A binder for this site has to cover aromatic rings and exposed backbone while accommodating the charged side chains that lie among them, since burying a charge without a partner is costly. The target is the small subunit of a bacterial NAD(P)H nitrite reductase, and the binder is an antibody Fv. All structures and outcomes here come from computational modelling of the interface, and none from experiment.

Target sequence: MSWTPVCAYAAIPPERGVCALVGDRQVALFRTYEGHVHALDNLDPFSGAYVLSRGIVGTRKGEPTVASPLHKQVFSLVSGTCLDEEAVQVPVYAVRVAGGRVEVSV

Starting design: VH: QVQLQQSGPRLVRPSQTLSLTCAISGDSSTTTVRVWSWIRQSPSRGLEWLGRTFPQDPGTNYYAVSVKSRITVNPDTSRNQFTLQLNSVTPEDTALYYCARTEIINPSFNGFQYWGQGTLVTVSS VL: QSALTQPASVSGSPGQSITISCTGTSSDIGRYNSVSWYQQHPDKAPKVLLYDISKRASGVSSRFSGSKSGNTASLTISGLQAEDQADYHCSSHSSDNSVVFGGGTKLTVL

The two are predicted to dock like this:
Amino acid sequence: MSWTPVCAYAAIPPERGVCALVGDRQVALFRTYEGHVHALDNLDPFSGAYVLSRGIVGTRKGEPTVASPLHKQVFSLVSGTCLDEEAVQVPVYAVRVAGGRVEVSV
Amino acid sequence: QVQLQQSGPRLVRPSQTLSLTCAISGDSSTTTVRVWSWIRQSPSRGLEWLGRTFPQDPGTNYYAVSVKSRITVNPDTSRNQFTLQLNSVTPEDTALYYCARTEIINPSFNGFQYWGQGTLVTVSS
Amino acid sequence: QSALTQPASVSGSPGQSITISCTGTSSDIGRYNSVSWYQQHPDKAPKVLLYDISKRASGVSSRFSGSKSGNTASLTISGLQAEDQADYHCSSHSSDNSVVFGGGTKLTVL
Repeated sequence: MSWTPVCAYAAIPPERGVCALVGDRQVALFRTYEGHVHALDNLDPFSGAYVLSRGIVGTRKGEPTVASPLHKQVFSLVSGTCLDEEAVQVPVYAVRVAGGRVEVSV
Repeated sequence: QVQLQQSGPRLVRPSQTLSLTCAISGDSSTTTVRVWSWIRQSPSRGLEWLGRTFPQDPGTNYYAVSVKSRITVNPDTSRNQFTLQLNSVTPEDTALYYCARTEIINPSFNGFQYWGQGTLVTVSS
Repeated sequence: QSALTQPASVSGSPGQSITISCTGTSSDIGRYNSVSWYQQHPDKAPKVLLYDISKRASGVSSRFSGSKSGNTASLTISGLQAEDQADYHCSSHSSDNSVVFGGGTKLTVL
């Protein structure tokens, strides 16, 4: 498992997303108010656009989520599963914070 | 193992600043997010969360509304410690003060895993 | 007053089960999975028992279990033992990004 440094932890505002390029993949990174970091693929599977990092971070049934800015489908930040259509899933990437830097494994 | 050791004065006069320090030892984790918190306890109000800081993002602090105008929590990552400063204290600030640490691991843990020994601070003239 | 309401005291005999409730508003507890429970013996710091409603902290007996329904979280202690006599506190994340605690419950083992 290889870890790619992407950004400082402080560069991800709480309750916001940012996008990072890891190799040729666009990775959406989200930080919750509690301090957890989540990494999803940035591609919205319903629209075909790379926009999930611009989505609205929220909570559904206690689980952290992001809603697509274009189609409003809600995805779990933990599993990548679309909570509105469970057959649809966005890739989830492993993430860690080492030395104050966010690292992703794709 | 992780240990939190508190220090600071136990008697503070009204209108002065209460200042406490929490030193963390045994913290060998390099791959987790850390949250450093202050919590106090009194017979009349029970446990009361005061605020938190993120040593990996010290500019993002959260404070309880009841103390927000008077409180500062400062991390010192080079010494692996953090301070509480509470300005303009009154006798209502008399309490047992705890520092606490949360280690965030995926999936999530949002509780206060490690606590200091507590410092009873009396505010009186 | 505490944002979360707990009974002031509960009691039980060795071997029995007891449940301690923790109730707040939707904004203080109902919307969140960040509910924790702490045990506090006299003159000691609190010790985490449960986090995320029902997950046990390392080394915590399976006699301790948790649940949440709507705006009420519950701690259940089965097979009561004398060492369970302590104060019990709940906490939750709140919508204003603070942490709120219950008023505490004194458990007496008879």

Numbering runs sequentially along each chain, without an antibody scheme. At the start, heavy-chain F54 and I104 cover the target stretch from E34 to H36, while light-chain Y32, H93 and N97 gather around target Y33. Heavy-chain V33, Q56 and D57 lie against target Y9, and D57 also forms a salt bridge with target R31.

## Step 1: heavy-chain S108->F

Heavy-chain S108->F ranks worse than the starting design. This CDR-H3 serine only grazes target H36, and with phenylalanine the complex cannot be modelled reliably. The ring may need more room than the loop has there. The starting design remains the current lead.

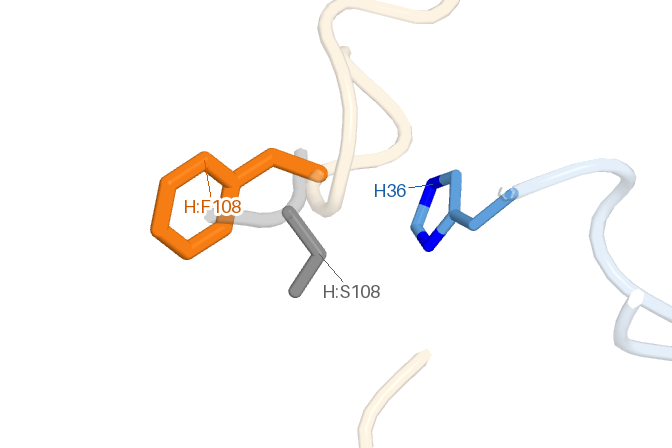
Heavy-chain S108->F beside target H36, with the old side chain in gray, the new one in orange and the target's residues in blue. Here and below, any dashes link polar atoms that lie close in one sampled model; a bond that most other predictions lack is treated as absent in the text.

## Step 2: heavy-chain R52->Y

Predicted binding is weaker with heavy-chain R52->Y, and the replacement is dropped. The arginine, in CDR-H2, makes only marginal contact with target Y33, and the tyrosine variant has no dependable placement. So small a contact does not explain the loss.

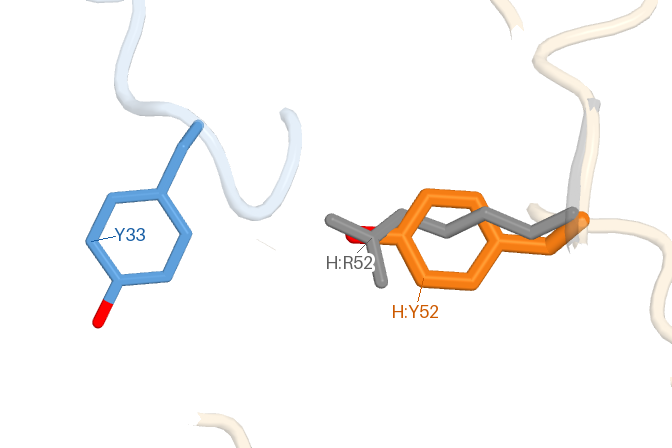
Heavy-chain R52->Y near target Y33, with the variant laid onto the current lead's pose.

## Step 3: heavy-chain F54->D

The modelled interface deteriorates with heavy-chain F54->D. The CDR-H2 phenylalanine rests against target E34 and G35, where glycine leaves the backbone open to a flat ring. The variant's own contacts are uncertain, but aspartate would plausibly give up that cover and bring a negative charge close to E34. Phenylalanine stays.

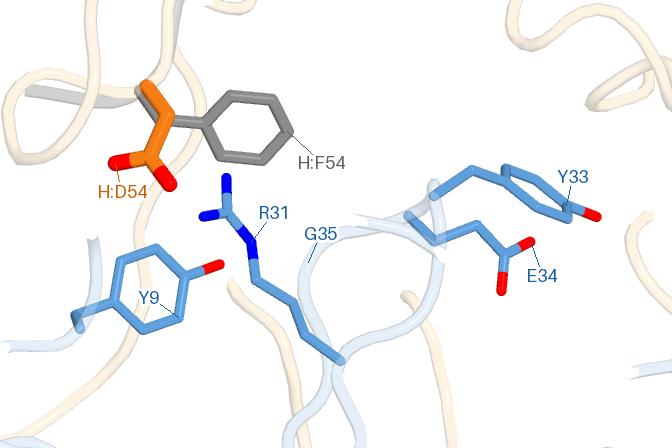
Heavy-chain F54->D superposed on the current lead's pose, with target Y9, R31, Y33, E34 and G35.

## Step 4: heavy-chain N106->W

With heavy-chain N106->W, the design is predicted to bind more weakly, so the lead is unchanged. The CDR-H3 asparagine lightly brushes target H36, V37 and V95, all strand residues. Tryptophan yields no trustworthy arrangement, perhaps because an indole is too large for a space that holds a small amide.

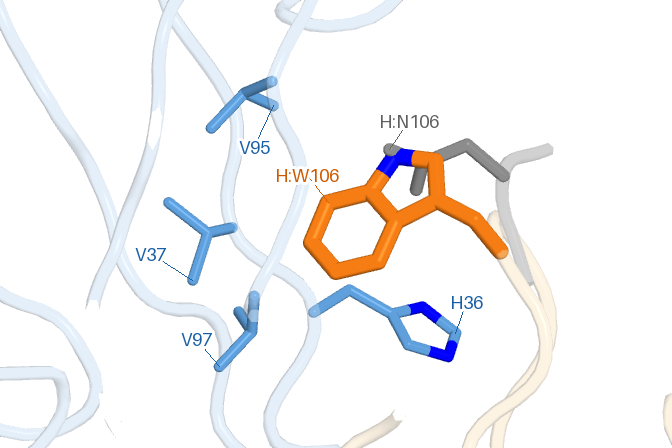
Heavy-chain N106->W with target H36, V37, V95 and V97.

## Step 5: heavy-chain P107->A

Heavy-chain P107->A ranks worse and is set aside. The proline hardly meets target H36, yet the alanine variant cannot be placed with confidence. Because proline restricts its own backbone, its value may lie in shaping CDR-H3.

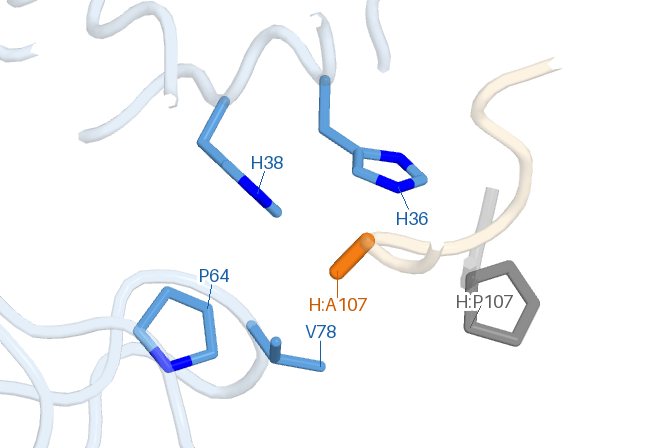
Heavy-chain P107->A overlaid on the current lead's pose, with target H36, H38, P64 and V78.

## Step 6: light-chain S34->T

The modelled interface improves with light-chain S34->T. The CDR-L1 serine forms a hydrogen bond to target E34, whereas threonine holds no consistent contact with the target. The contacts do not account for the gain, though they suggest that the serine's bond is dispensable. This variant becomes the current lead.

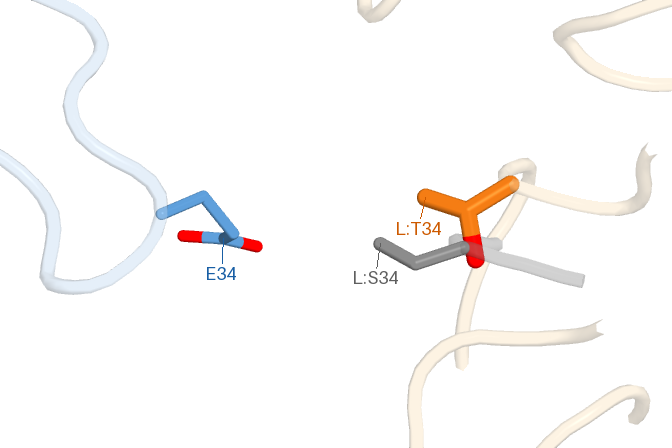
Light-chain S34->T next to target E34.

## Step 7: heavy-chain P107->Y

Heavy-chain P107->Y ranks far worse than the current lead. In that lead, the CDR-H3 proline sits at the fringe of target H36, H38 and V78. No reliable binding geometry emerges for tyrosine, which both frees the backbone and adds bulk. Either could contribute, although alanine loses ground without any added bulk. Proline is retained.

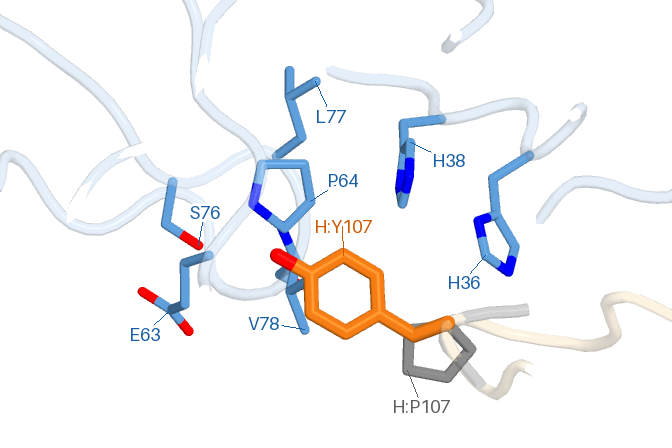
Heavy-chain P107->Y laid onto the current lead's pose, among target residues including H36, H38, P64 and V78.

## Step 8: heavy-chain S108->L

Predicted binding is much weaker after heavy-chain S108->L, which is discarded. The serine still just reaches target H36, and the leucine variant's position on the target is unresolved. Leucine and phenylalanine are both larger and lack the hydroxyl, which suggests that this CDR-H3 position suits something small and polar.

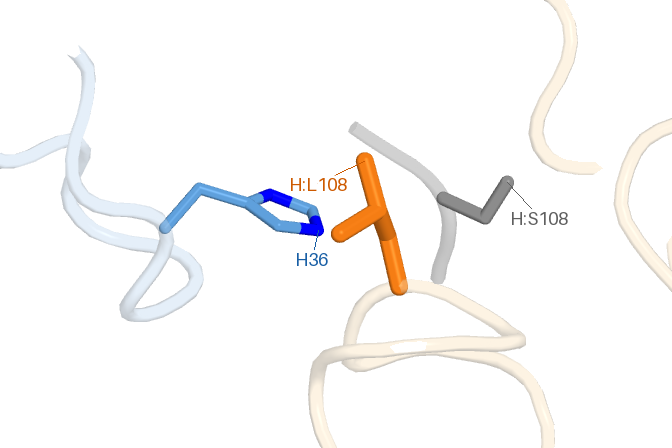
Heavy-chain S108->L beside target H36, superposed on the current lead's pose.

## Step 9: light-chain H93->L

With light-chain H93->L, the modelled interface deteriorates sharply. The CDR-L3 histidine lies against target Y33 and E34, while the leucine model is too uncertain to assign contacts. A flat, polar ring probably suits a tyrosine and a carboxylate better than a branched hydrocarbon does. The lead keeps its histidine.

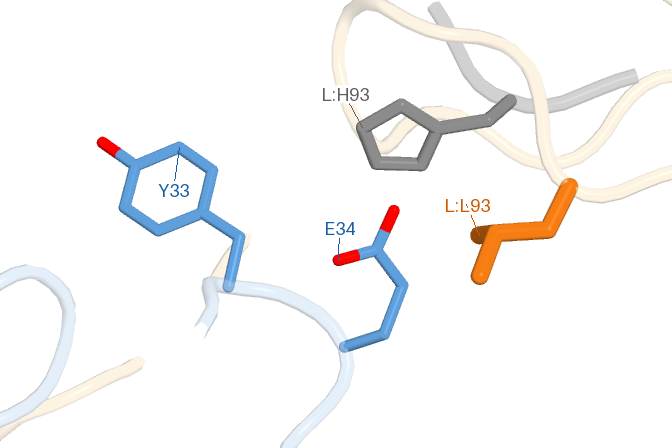
Light-chain H93->L with target Y33 and E34.

## Step 10: heavy-chain P107->N

The heavy-chain P107->N variant is predicted to bind far more weakly and is not kept. Proline's glancing contacts with target H36, H38 and V78 give way to a complex with no well-defined arrangement. Small, aromatic and polar replacements all fall short here, pointing to the proline ring's hold on the loop as the likely common factor.

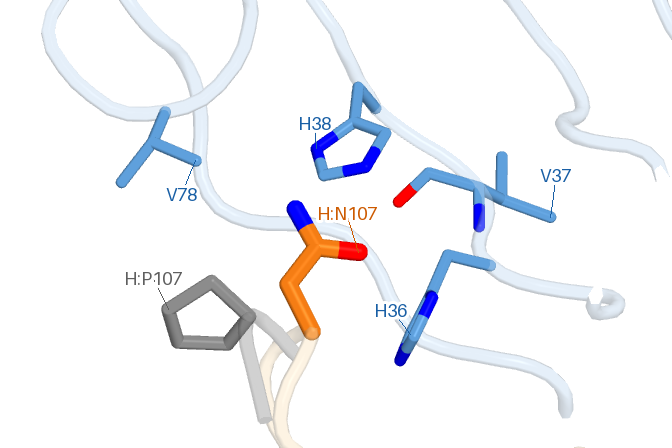
Heavy-chain P107->N overlaid on the current lead's pose, with target H36, V37, H38 and V78.

## Step 11: light-chain T34->Y

Light-chain T34->Y ranks better and is carried forward. Where threonine has no lasting contact, tyrosine extends from CDR-L1 to lie against target E34 and H36. Elsewhere, heavy-chain N106 and F109 now press on target H36, and light-chain R31 meets target T59. The longer side chain appears to fill space that the smaller ones leave open, and these accompanying contacts may share in the gain.

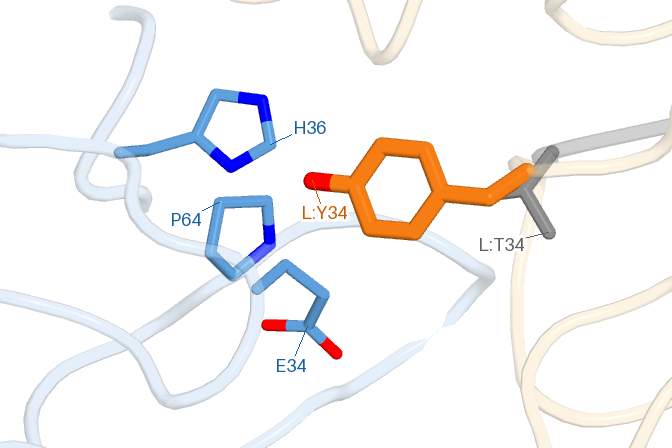
Light-chain T34->Y with target E34, H36 and P64.

## Step 12: heavy-chain V33->L

Predicted binding weakens with heavy-chain V33->L. The CDR-H1 valine contacts target Y9 and V97; leucine keeps Y9 but trades V97 for G35. Heavy-chain T32 loses its backbone-to-backbone hydrogen bond with target V97, and heavy-chain Q56 comes away from target Y9. Light-chain N33 gains a hydrogen bond to the backbone of target G62, apparently too little to compensate. The longer side chain may nudge CDR-H1 off the target strand, and valine stays.

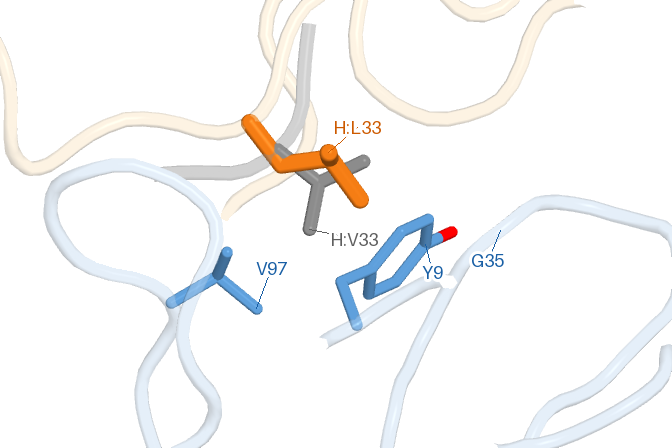
Heavy-chain V33->L with target Y9, G35 and V97.

## Step 13: heavy-chain I104->Q

Heavy-chain I104->Q ranks far worse, leaving the current lead in place. The CDR-H3 isoleucine covers target G35 and H36, and the glutamine variant settles into no convincing binding mode. A flexible amide, costly to strip of water, is presumably a poor substitute for a compact nonpolar group here.

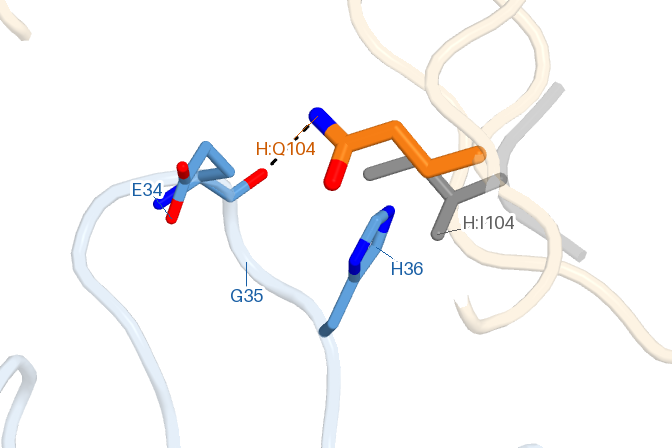
Heavy-chain I104->Q with target E34, G35 and H36.

## Step 14: light-chain N97->R

With light-chain N97->R, the design is predicted to bind far more tightly and becomes the current lead. The CDR-L3 asparagine rests on target Y33. Arginine preserves that contact and adds a salt bridge to target E15, so its length and positive charge are the likely source of the gain.

The surrounding interface also shifts. Heavy-chain T60 meets target P14, and light-chain Y34 and H93 form hydrogen bonds to target E34 and Y33, respectively. In exchange, heavy-chain R52 loses a hydrogen bond to the backbone of target Y33, while target H36 loses its bond to the heavy-chain P107 backbone and its contact with heavy-chain F109.

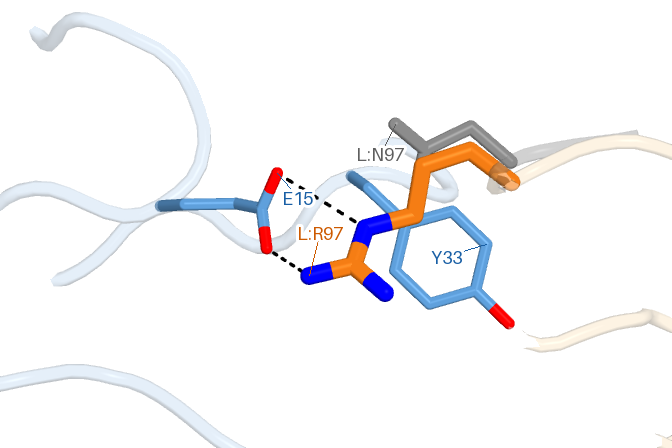
Light-chain N97->R with target E15 and Y33.

## The resulting design

The best design overall carries light-chain S34->Y + N97->R, with position 34 changed by way of threonine. It ranks far better than the start, and its interface is predicted with confidence.

Final design: VH: QVQLQQSGPRLVRPSQTLSLTCAISGDSSTTTVRVWSWIRQSPSRGLEWLGRTFPQDPGTNYYAVSVKSRITVNPDTSRNQFTLQLNSVTPEDTALYYCARTEIINPSFNGFQYWGQGTLVTVSS VL: QSALTQPASVSGSPGQSITISCTGTSSDIGRYNYVSWYQQHPDKAPKVLLYDISKRASGVSSRFSGSKSGNTASLTISGLQAEDQADYHCSSHSSDRSVVFGGGTKLTVL

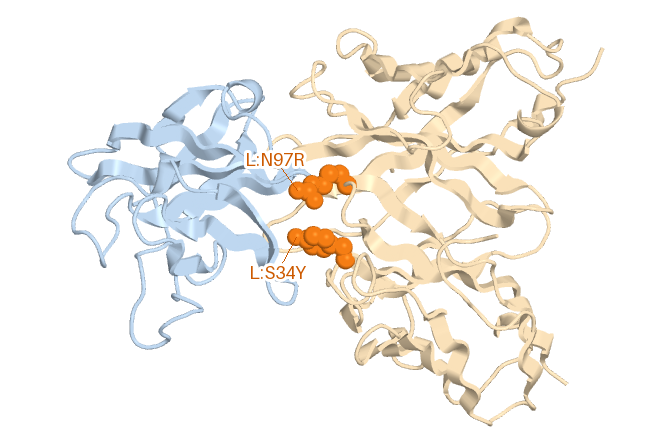
The whole final complex, with the target in pale blue, the binder in pale orange and the side chains that differ from the start as orange spheres.

## What this target wants from a binder

The predictions favor a binder that grips the target stretch from Y33 to H36 with both chains. On the heavy-chain side, aromatic F54 and nonpolar I104 cover the surface around target G35. On the light-chain side, the favored residues are tyrosine at 34 against target E34, histidine at 93 bonded to target Y33, and arginine at 97, which touches Y33 while pairing with target E15.

Around this core, the models prefer compact heavy-chain residues: V33 against target Y9 and V97, N106 bonded to the backbone of target V37, P107 against target V78, and S108 with its backbone bonded to target H36. The salt bridge from heavy-chain D57 to target R31 is present in both the starting and final models, though no replacement tests it.

The predictions argue against adding bulk at heavy-chain 33, 106 or 108, replacing the proline at 107, or putting an acid at 54 or an amide at 104. They also disfavor tyrosine at heavy-chain 52 and leucine at light-chain 93. Sparse contact is a poor guide to spare room on this target, since every replacement tried at a lightly touching heavy-chain position weakens predicted binding.